User: A tyrosine sits just after a proline, where a loop runs into a helix, in this site on a DUF4890 domain-containing protein from Flavobacteriaceae.

The target is: MKKIVLILLVVVSFSTTTYGQSKWHEKQNNYFVEQAGKEFGLKNDQKKELKEKRMEMIMSFVNSNKALKNGELTKEQQKEKRREASKKFNSYFSQLVGKPYAEVEPFLKRMRDEIKNLK

The starting nanobody is: EVQLVESGGGLVKPGGSLRLSCAASGFTLSEYQMFWFRQAPGKEREFVSAIGEGGPPRYADSVKGRFTISRDNAKNSLYLQMNSLRAEDTAVYYCVTSLIRGGKLVDYWGQGTLVTVSS

The predicted pose of the binder on its target:
């Protein structure tokens, strides 16, 4: 019973709901992946990898926000955690699409603006 | 001053090998993503390979299994081992990175080294 629960938690941890995710985070992430696929000509296996890697960044933001609310981090520490997660993802993304970071930054900035306005 | 200086290009027959080098100065190469790009006559710049913080080394499909990116942190240098060269590998090869200068990310490109694969 406990081992079955662990297996299910591990399997579900790659879904949109097991990292403390909402349908909103999955919608945001799917939007990013589709736009990146269009702009940079990503293949399906690349889009799958991108979806997973970006969800890791989203979960880092969720976890740092929870830690701030729980008093486990200061606001400055939370900002640093978010910067580290963003830097890690942006480095991965630059490498995935095969363009130096300054060439992908306009897309990344546009995505932050567009995702902020998703409803 | 940031400099990237490529070397090791030349004329080689199909099936041959070359090893490109990129000497970096003005920054610590191991702290940043490093790229190889190439540009054939009349074509847009094309991603070849990357190494850095964003996961394992990555390669364009057209070079995977034939080219190997590496770096030597003690020499502050980046390398591209090119095996089983083909006519379509003919291009100017560039070493590239992105650094923060003046609060913005700036891409730095070397002057390039010419690789010609011809019978």
């Amino acid at each position: 019973m406990k081992k079955i629960v662990l297996i299910l938690l591990v399997v579900v941890s790659f879904s949109t709901t097991t990292y403390g995710q909402s349908k909103w985070h999955e919608k945001q992430n799917n939007y990013f992946v589709e736009q990146a696929g269009k702009e940079f000509g990503l293949k399906n296996d690349q889009k799958k990898e991108l979806k997973e890697k970006r969800m890791e960044m989203i979960m880092s933001f969720v976890n740092s926000n929870k830690a701030l609310k729980n008093g486990e981090l200061t606001k400055e520490q939370q900002k640093e955690k978010r910067r580290e997660a963003s830097k890690k993802f942006n480095s991965y993304f630059s490498q995935l699409v095969g363009k130096p970071y300054a060439e992908v930054e306009p897309f990344l900035k546009r995505m932050r603006d567009e995702i902020k306005n998703l409803k | 001053e940031v400099q990237l200086v490529e070397s090791g290009g030349g004329l080689v027959k199909p099936g041959g090998s070359l090893r490109l080098s990129c000497a970096a100065s003005g920054f610590t190469l191991s702290e940043y993503q490093m790229f190889w790009f190439r540009q054939a006559p009349g074509k847009e710049r094309e991603f070849v390979s990357a190494i850095g913080e964003g996961g394992p080394p990555r390669y364009a499909d057209s070079v995977k299994g034939r080219f190997t990116i590496s770096r030597d942190n003690a020499k502050n240098s980046l390398y591209l081992q090119m095996n089983s060269l083909r006519a379509e590998d003919t291009a100017v090869y560039y070493c590239v990175t992105s650094l923060i200068r003046g609060g913005k990310l700036v891409d730095y490109w070397g002057q390039g080294t010419l690789v010609t694969v011809s019978s």

How do they meet?

Reply: With each chain numbered sequentially, not by an antibody scheme, the binder's CDR3 lies against that tyrosine, target Tyr101. CDR1 and CDR2 meet the target helix carrying Ser91 and Gln95, while framework phenylalanines cover the following loop. All structures and effects on binding here are computed predictions, not laboratory measurements.

User: What does Phe35→Tyr do in CDR1?

Reply: Phe35 rests against target Ser94, Lys99 and Pro100. The design underperforms the start in silico. It has no reliable pose, but the added hydroxyl may lack room.

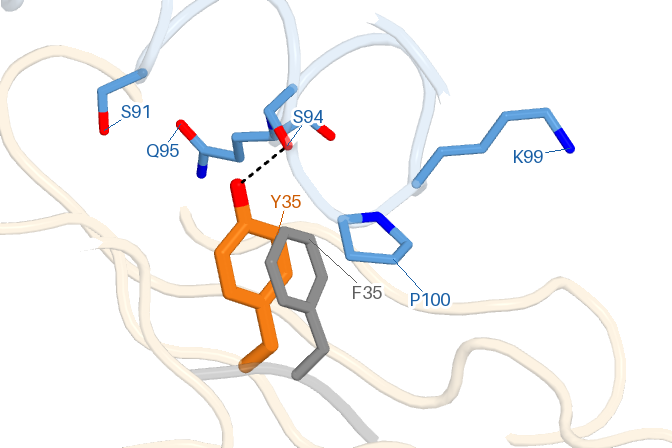
Phe35→Tyr near target Ser94, Lys99 and Pro100, with the old side chain gray, the new one orange and target residues blue. Only one of the repeated predictions is pictured each time, with dashes for its possible hydrogen bonds; some don't hold up in repeat predictions, and the text doesn't count them.

User: And Arg58→Leu in CDR2?

Reply: Arg58 forms a salt bridge with target Glu49 and lies along Gln95 and Leu96. The modelled interaction gets much weaker. Leucine's placement is uncertain, though losing the charge pair is a likely cause.

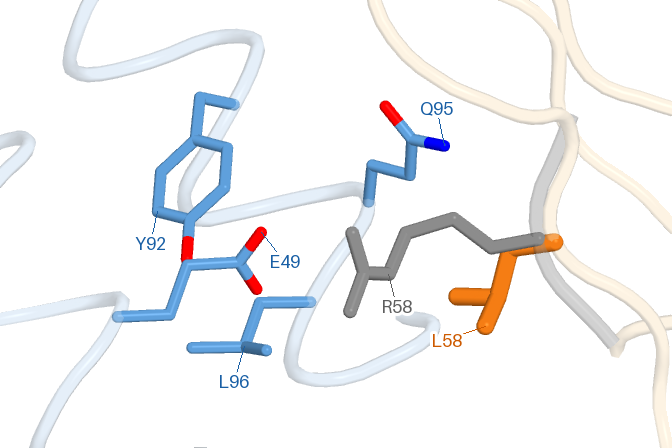
Arg58→Leu beside target Glu49, Gln95 and Leu96.

User: What about Ser98→Glu in CDR3?

Reply: Ser98 hydrogen-bonds to the backbone of target Tyr101. This design outperforms the start in silico and becomes the running best. Glutamate keeps that bond, packs against Tyr101 and adds a hydrogen bond to target Ser94, probably thanks to its longer reach. Nearby contacts shift too, with binder Trp109 now meeting target Pro100.

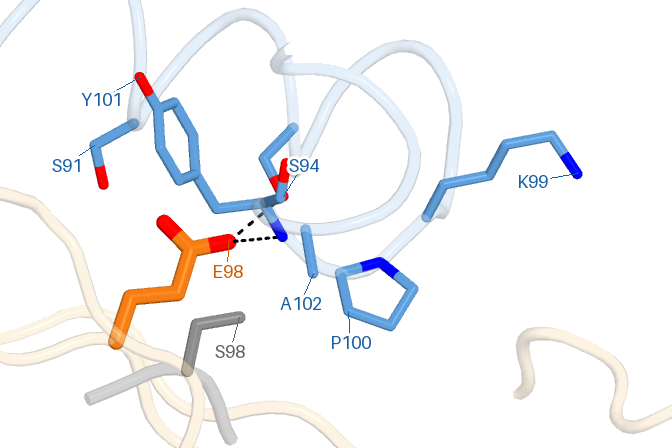
Ser98→Glu with target Ser94 and Tyr101.

User: With Glu98 carried forward, how does Gln33→His fare?

Reply: Gln33, in CDR1, hydrogen-bonds to target Ser91 and touches Gln95. The modelled interaction is essentially unchanged, so glutamine stays. Histidine bonds to both residues and reaches target Tyr92, suggesting that either polar side chain can serve.

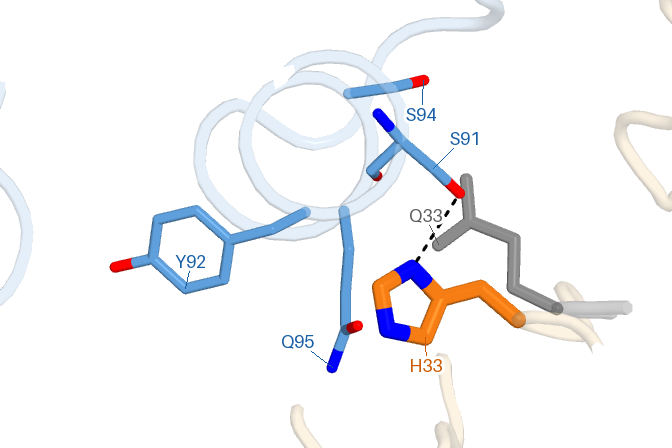
Gln33→His among target Ser91, Tyr92 and Gln95.

User: What happens with Phe35→Trp?

Reply: In the running best, Phe35 sits against target Ser94 and Gln95. Tryptophan underperforms by a wide margin in silico. No dependable pose emerges, but alongside the tyrosine result, this suggests limited space.

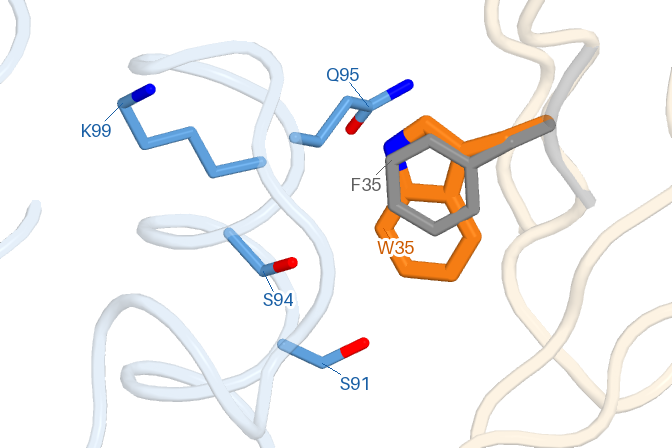
Phe35→Trp, overlaid on the earlier pose, near target Ser94 and Gln95.

User: And Asp107→Ala in CDR3?

Reply: Asp107 contacts target Pro100 and Tyr101 and hydrogen-bonds to the backbone of Tyr101 and Ala102. With alanine, the modelled interaction is far weaker. The pose is unresolved, but a methyl group cannot accept bonds from backbone amides, which plausibly explains the loss.

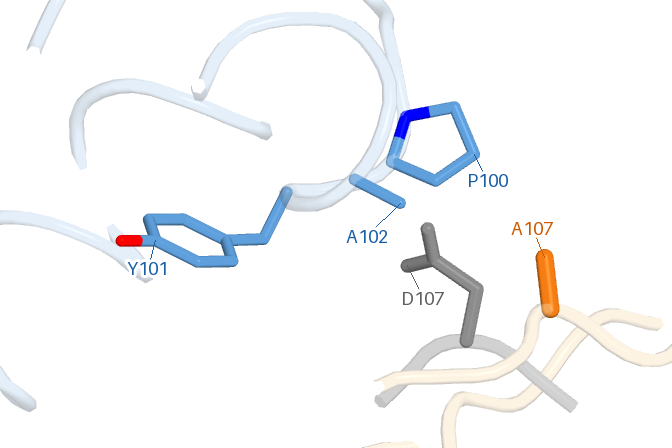
Asp107→Ala beside target Pro100, Tyr101 and Ala102.

User: How about Ile100→Leu/Leu105→Arg/Asp107→Arg, all in CDR3?

Reply: Ile100 touches target Lys87, Leu105 lies on target Asn90, Ser91 and Tyr101, and Asp107 holds the target backbone. The combination heavily underperforms the running best in silico, without a trustworthy pose. Lost aspartate bonds or added positive charge near Lys87 could be responsible.

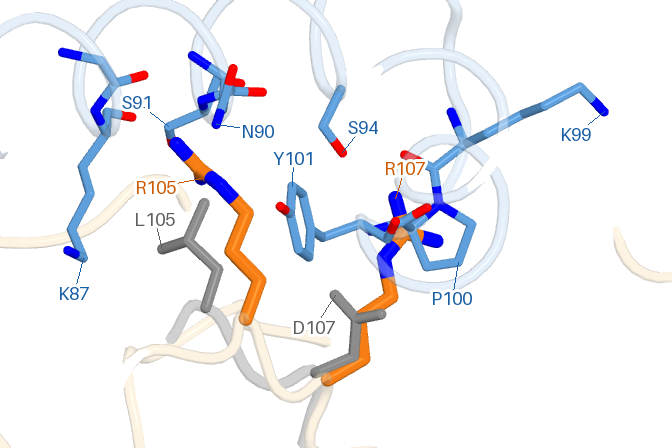
Leu105→Arg/Asp107→Arg, overlaid on the earlier pose, near target Lys87, Asn90 and Tyr101.

User: What does Lys104→Asp do?

Reply: Lys104, in CDR3, has no lasting contact with the target. The design performs about equally in silico, and lysine is retained. Aspartate touches and hydrogen-bonds to target Tyr101, but repulsion from nearby target Glu105 may cancel the benefit.

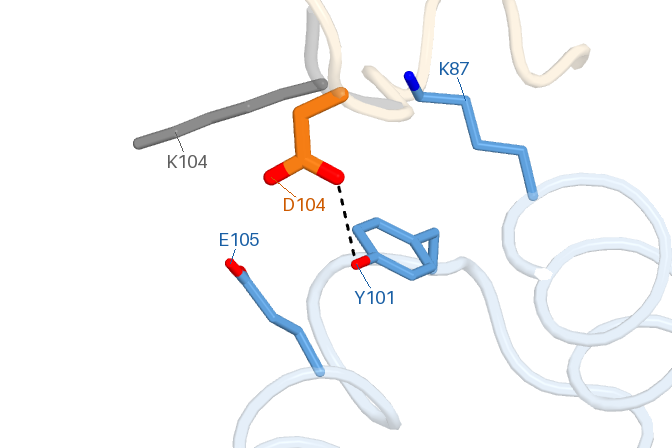
Lys104→Asp with target Tyr101 and Glu105.

User: And Ala50→Glu/Arg58→Asn/Asp107→Ile?

Reply: Ala50, in CDR2, rests on target Gln95, Arg58 pairs with target Glu49, and Asp107 bonds to the target backbone. The modelled interaction weakens sharply, leaving no clear pose. Removing both polar anchors may be enough to account for that, so the effect of Glu50 is unknown.

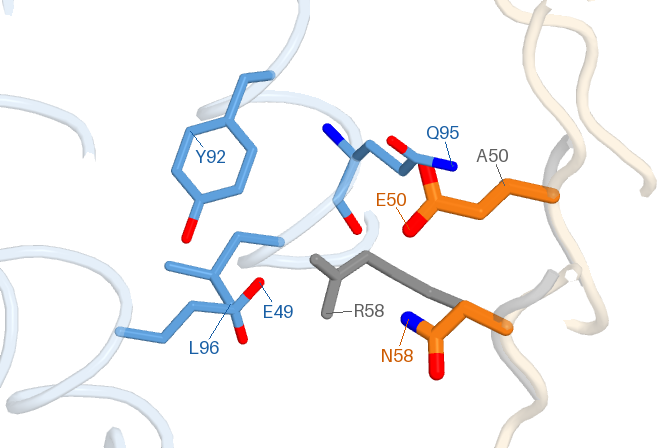
Ala50→Glu/Arg58→Asn, overlaid on the earlier pose, near target Glu49 and Gln95.

User: What about Leu105→His alone?

Reply: Leu105 nestles against target Asn90, Ser91 and Tyr101. In silico, histidine underperforms it greatly. Its contacts cannot be assigned, but a rigid polar ring may fit this patch less well than an aliphatic chain.

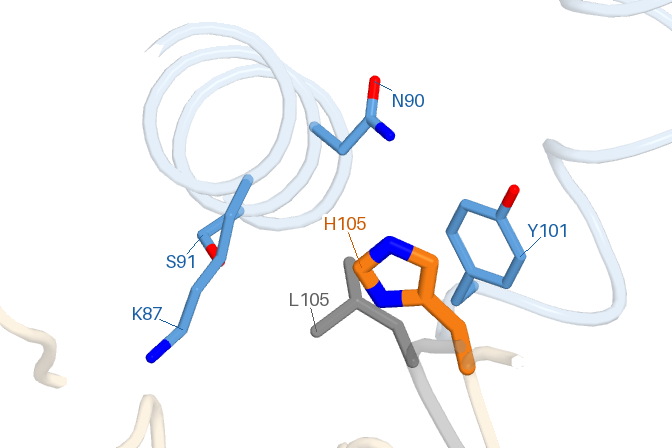
Leu105→His among target Asn90, Ser91 and Tyr101.

User: How does Gly52→Asn/Glu98→Ala/Ile100→Trp compare?

Reply: Gly52, in CDR2, grazes target Gln95, Glu98 bonds to target Ser94 and Tyr101, and Ile100 meets target Lys87. The result is a much weaker modelled interaction with no settled pose. Alanine forfeits glutamate's hydrogen bonds and the larger residues may crowd the interface, but these effects cannot be separated.

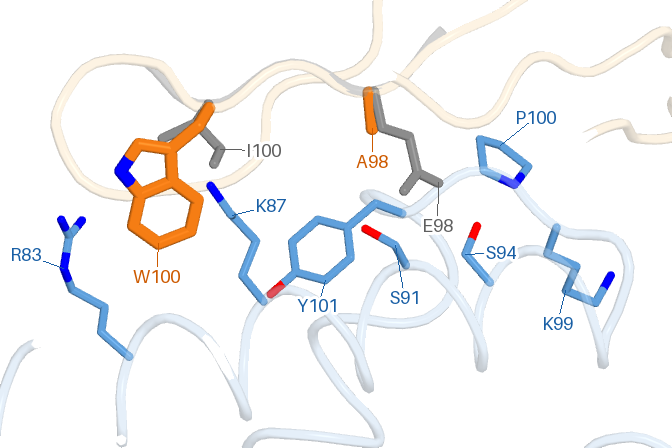
Glu98→Ala/Ile100→Trp near target Lys87, Ser94 and Tyr101.

User: And Gly55→Leu in CDR2?

Reply: Gly55 makes no consistent target contact. The modelled interaction gets stronger, making this the running best. Leucine lies against target Tyr92, and binder Arg58 gains a hydrogen bond to target Gln95. Covering the aromatic ring with a nonpolar side chain probably helps.

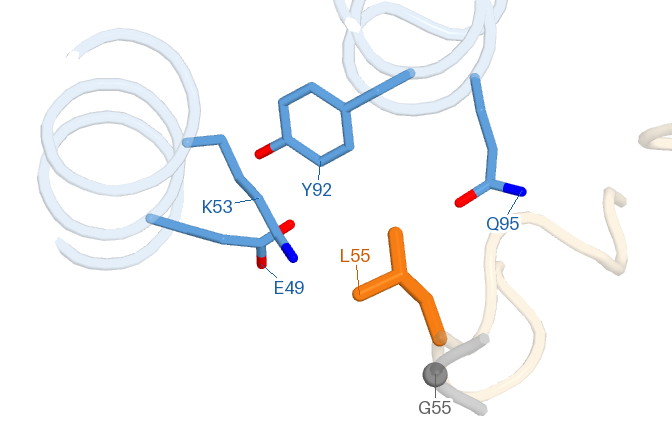
Gly55→Leu beside target Tyr92 and Gln95.

User: With Leu55 and Glu98 in place, what does Asp107→Asn do?

Reply: Asp107 still bonds to the backbone of target Tyr101 and Ala102. The design underperforms severely in silico. Asparagine loses those bonds and only brushes target Pro100 and Ala102, while binder Phe37 loses contact with target Gly98. Since the size hardly changes, the charged carboxylate seems to matter, as it often does beside backbone amides at the start of a helix.

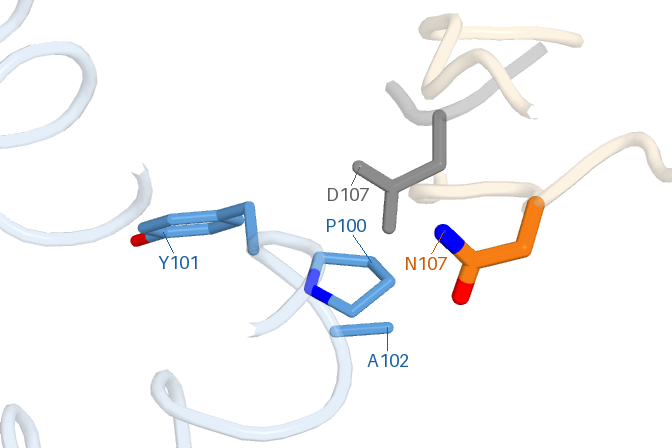
Asp107→Asn with target Pro100, Tyr101 and Ala102.

User: What about Gln33→Trp/Leu55→Gln/Asp107→Ala?

Reply: Gln33 bonds to target Ser91 and Gln95, Leu55 covers target Tyr92, and Asp107 grips the target backbone. Here the modelled interaction becomes far weaker, and the binder cannot be placed reliably. Asp107→Ala is already costly alone, so this says little about the other substitutions.

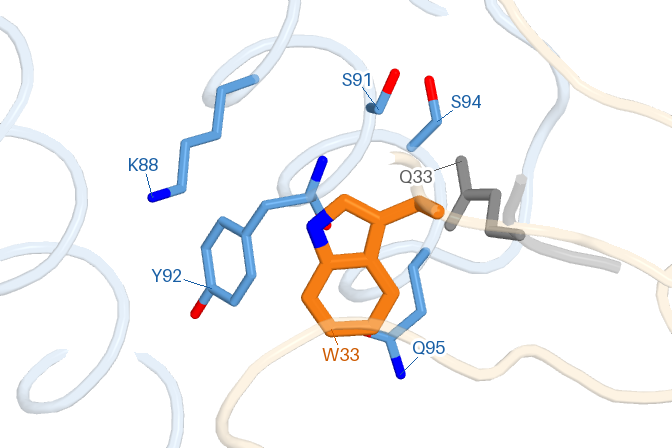
Gln33→Trp near target Ser91, Tyr92 and Gln95.

User: And Phe35→Ser/Arg58→His/Asp107→Ile?

Reply: Phe35 contacts target Ser94 and Gln95, Arg58 engages target Glu49, Gln95 and Leu96, and Asp107 bonds to target Tyr101 and Ala102. This design also underperforms heavily in silico. Its geometry is uncertain, but losing the arginine and aspartate is again a plausible cause.

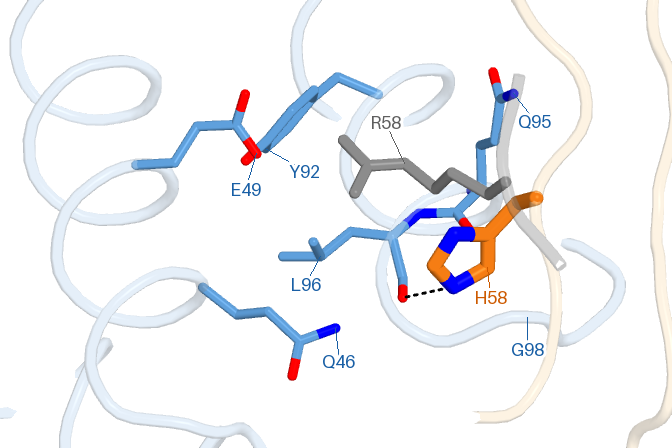
Arg58→His beside target Glu49, Gln95 and Leu96.

User: How does Phe35→Leu/Ile51→Ala/Ile100→Val fare?

Reply: Phe35 lies against target Ser94 and Gln95, Ile51 in CDR2 skims Gln95, and Ile100 touches target Lys87. The design outperforms the running best in silico and replaces it. Leu35 only grazes Gln95, Ala51 has no stable target contact, and Val100 still meets Lys87. These contacts do not explain the gain. Less crowding at position 35 is possible, but no single substitution can be credited.

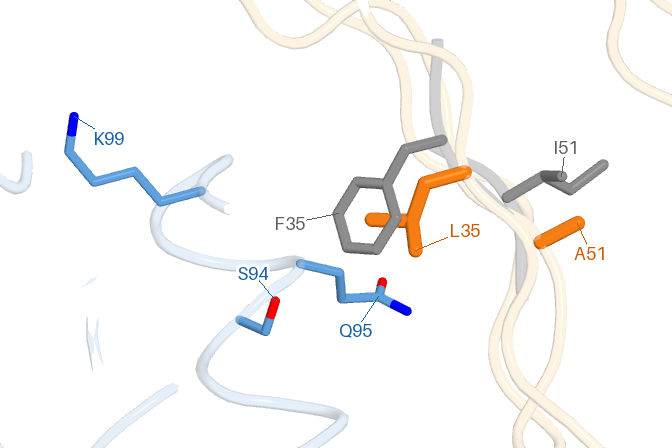
Phe35→Leu/Ile51→Ala near target Ser94, Gln95 and Lys99.

User: Which design is best overall?

Reply: The one carrying Phe35→Leu/Ile51→Ala/Gly55→Leu/Ser98→Glu/Ile100→Val. It far outperforms the start in silico, and its interface is predicted with moderate confidence.

Its sequence is: EVQLVESGGGLVKPGGSLRLSCAASGFTLSEYQMLWFRQAPGKEREFVSAAGEGLPPRYADSVKGRFTISRDNAKNSLYLQMNSLRAEDTAVYYCVTELVRGGKLVDYWGQGTLVTVSS

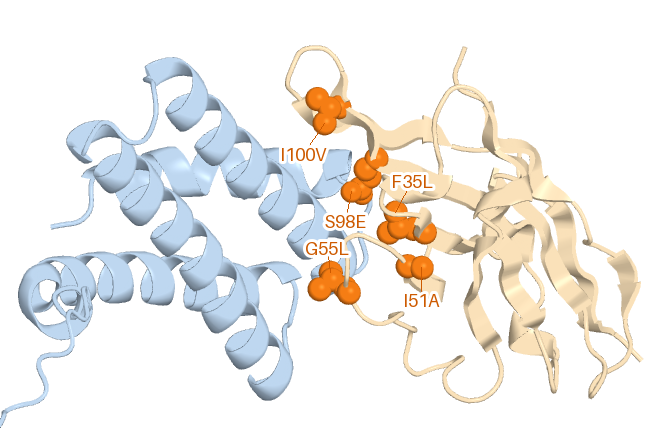
The final complex, with the target pale blue, the binder pale orange and side chains that differ from the start as orange spheres.

User: What does this target want from a binder?

Reply: The predictions favor acidic side chains facing the target backbone around Tyr101, namely binder Asp107 and Glu98, together with binder Arg58 paired with target Glu49. They also favor leucine at binder position 55 over target Tyr92 and at 105 against target Tyr101. Binder position 33 accepts glutamine or histidine as a hydrogen-bonding partner for target Ser91.

The framework makes contacts too, although no substitution tests them. Binder Phe37, Phe47 and Trp109 cover the target loop from Gly98 to Pro100, while binder Arg45 and Asp61 pair with target Glu103 and Lys43, respectively.

The predictions argue against anything larger than phenylalanine at binder position 35, histidine at 105, giving up the salt bridge at 58, and replacing Asp107, even with asparagine.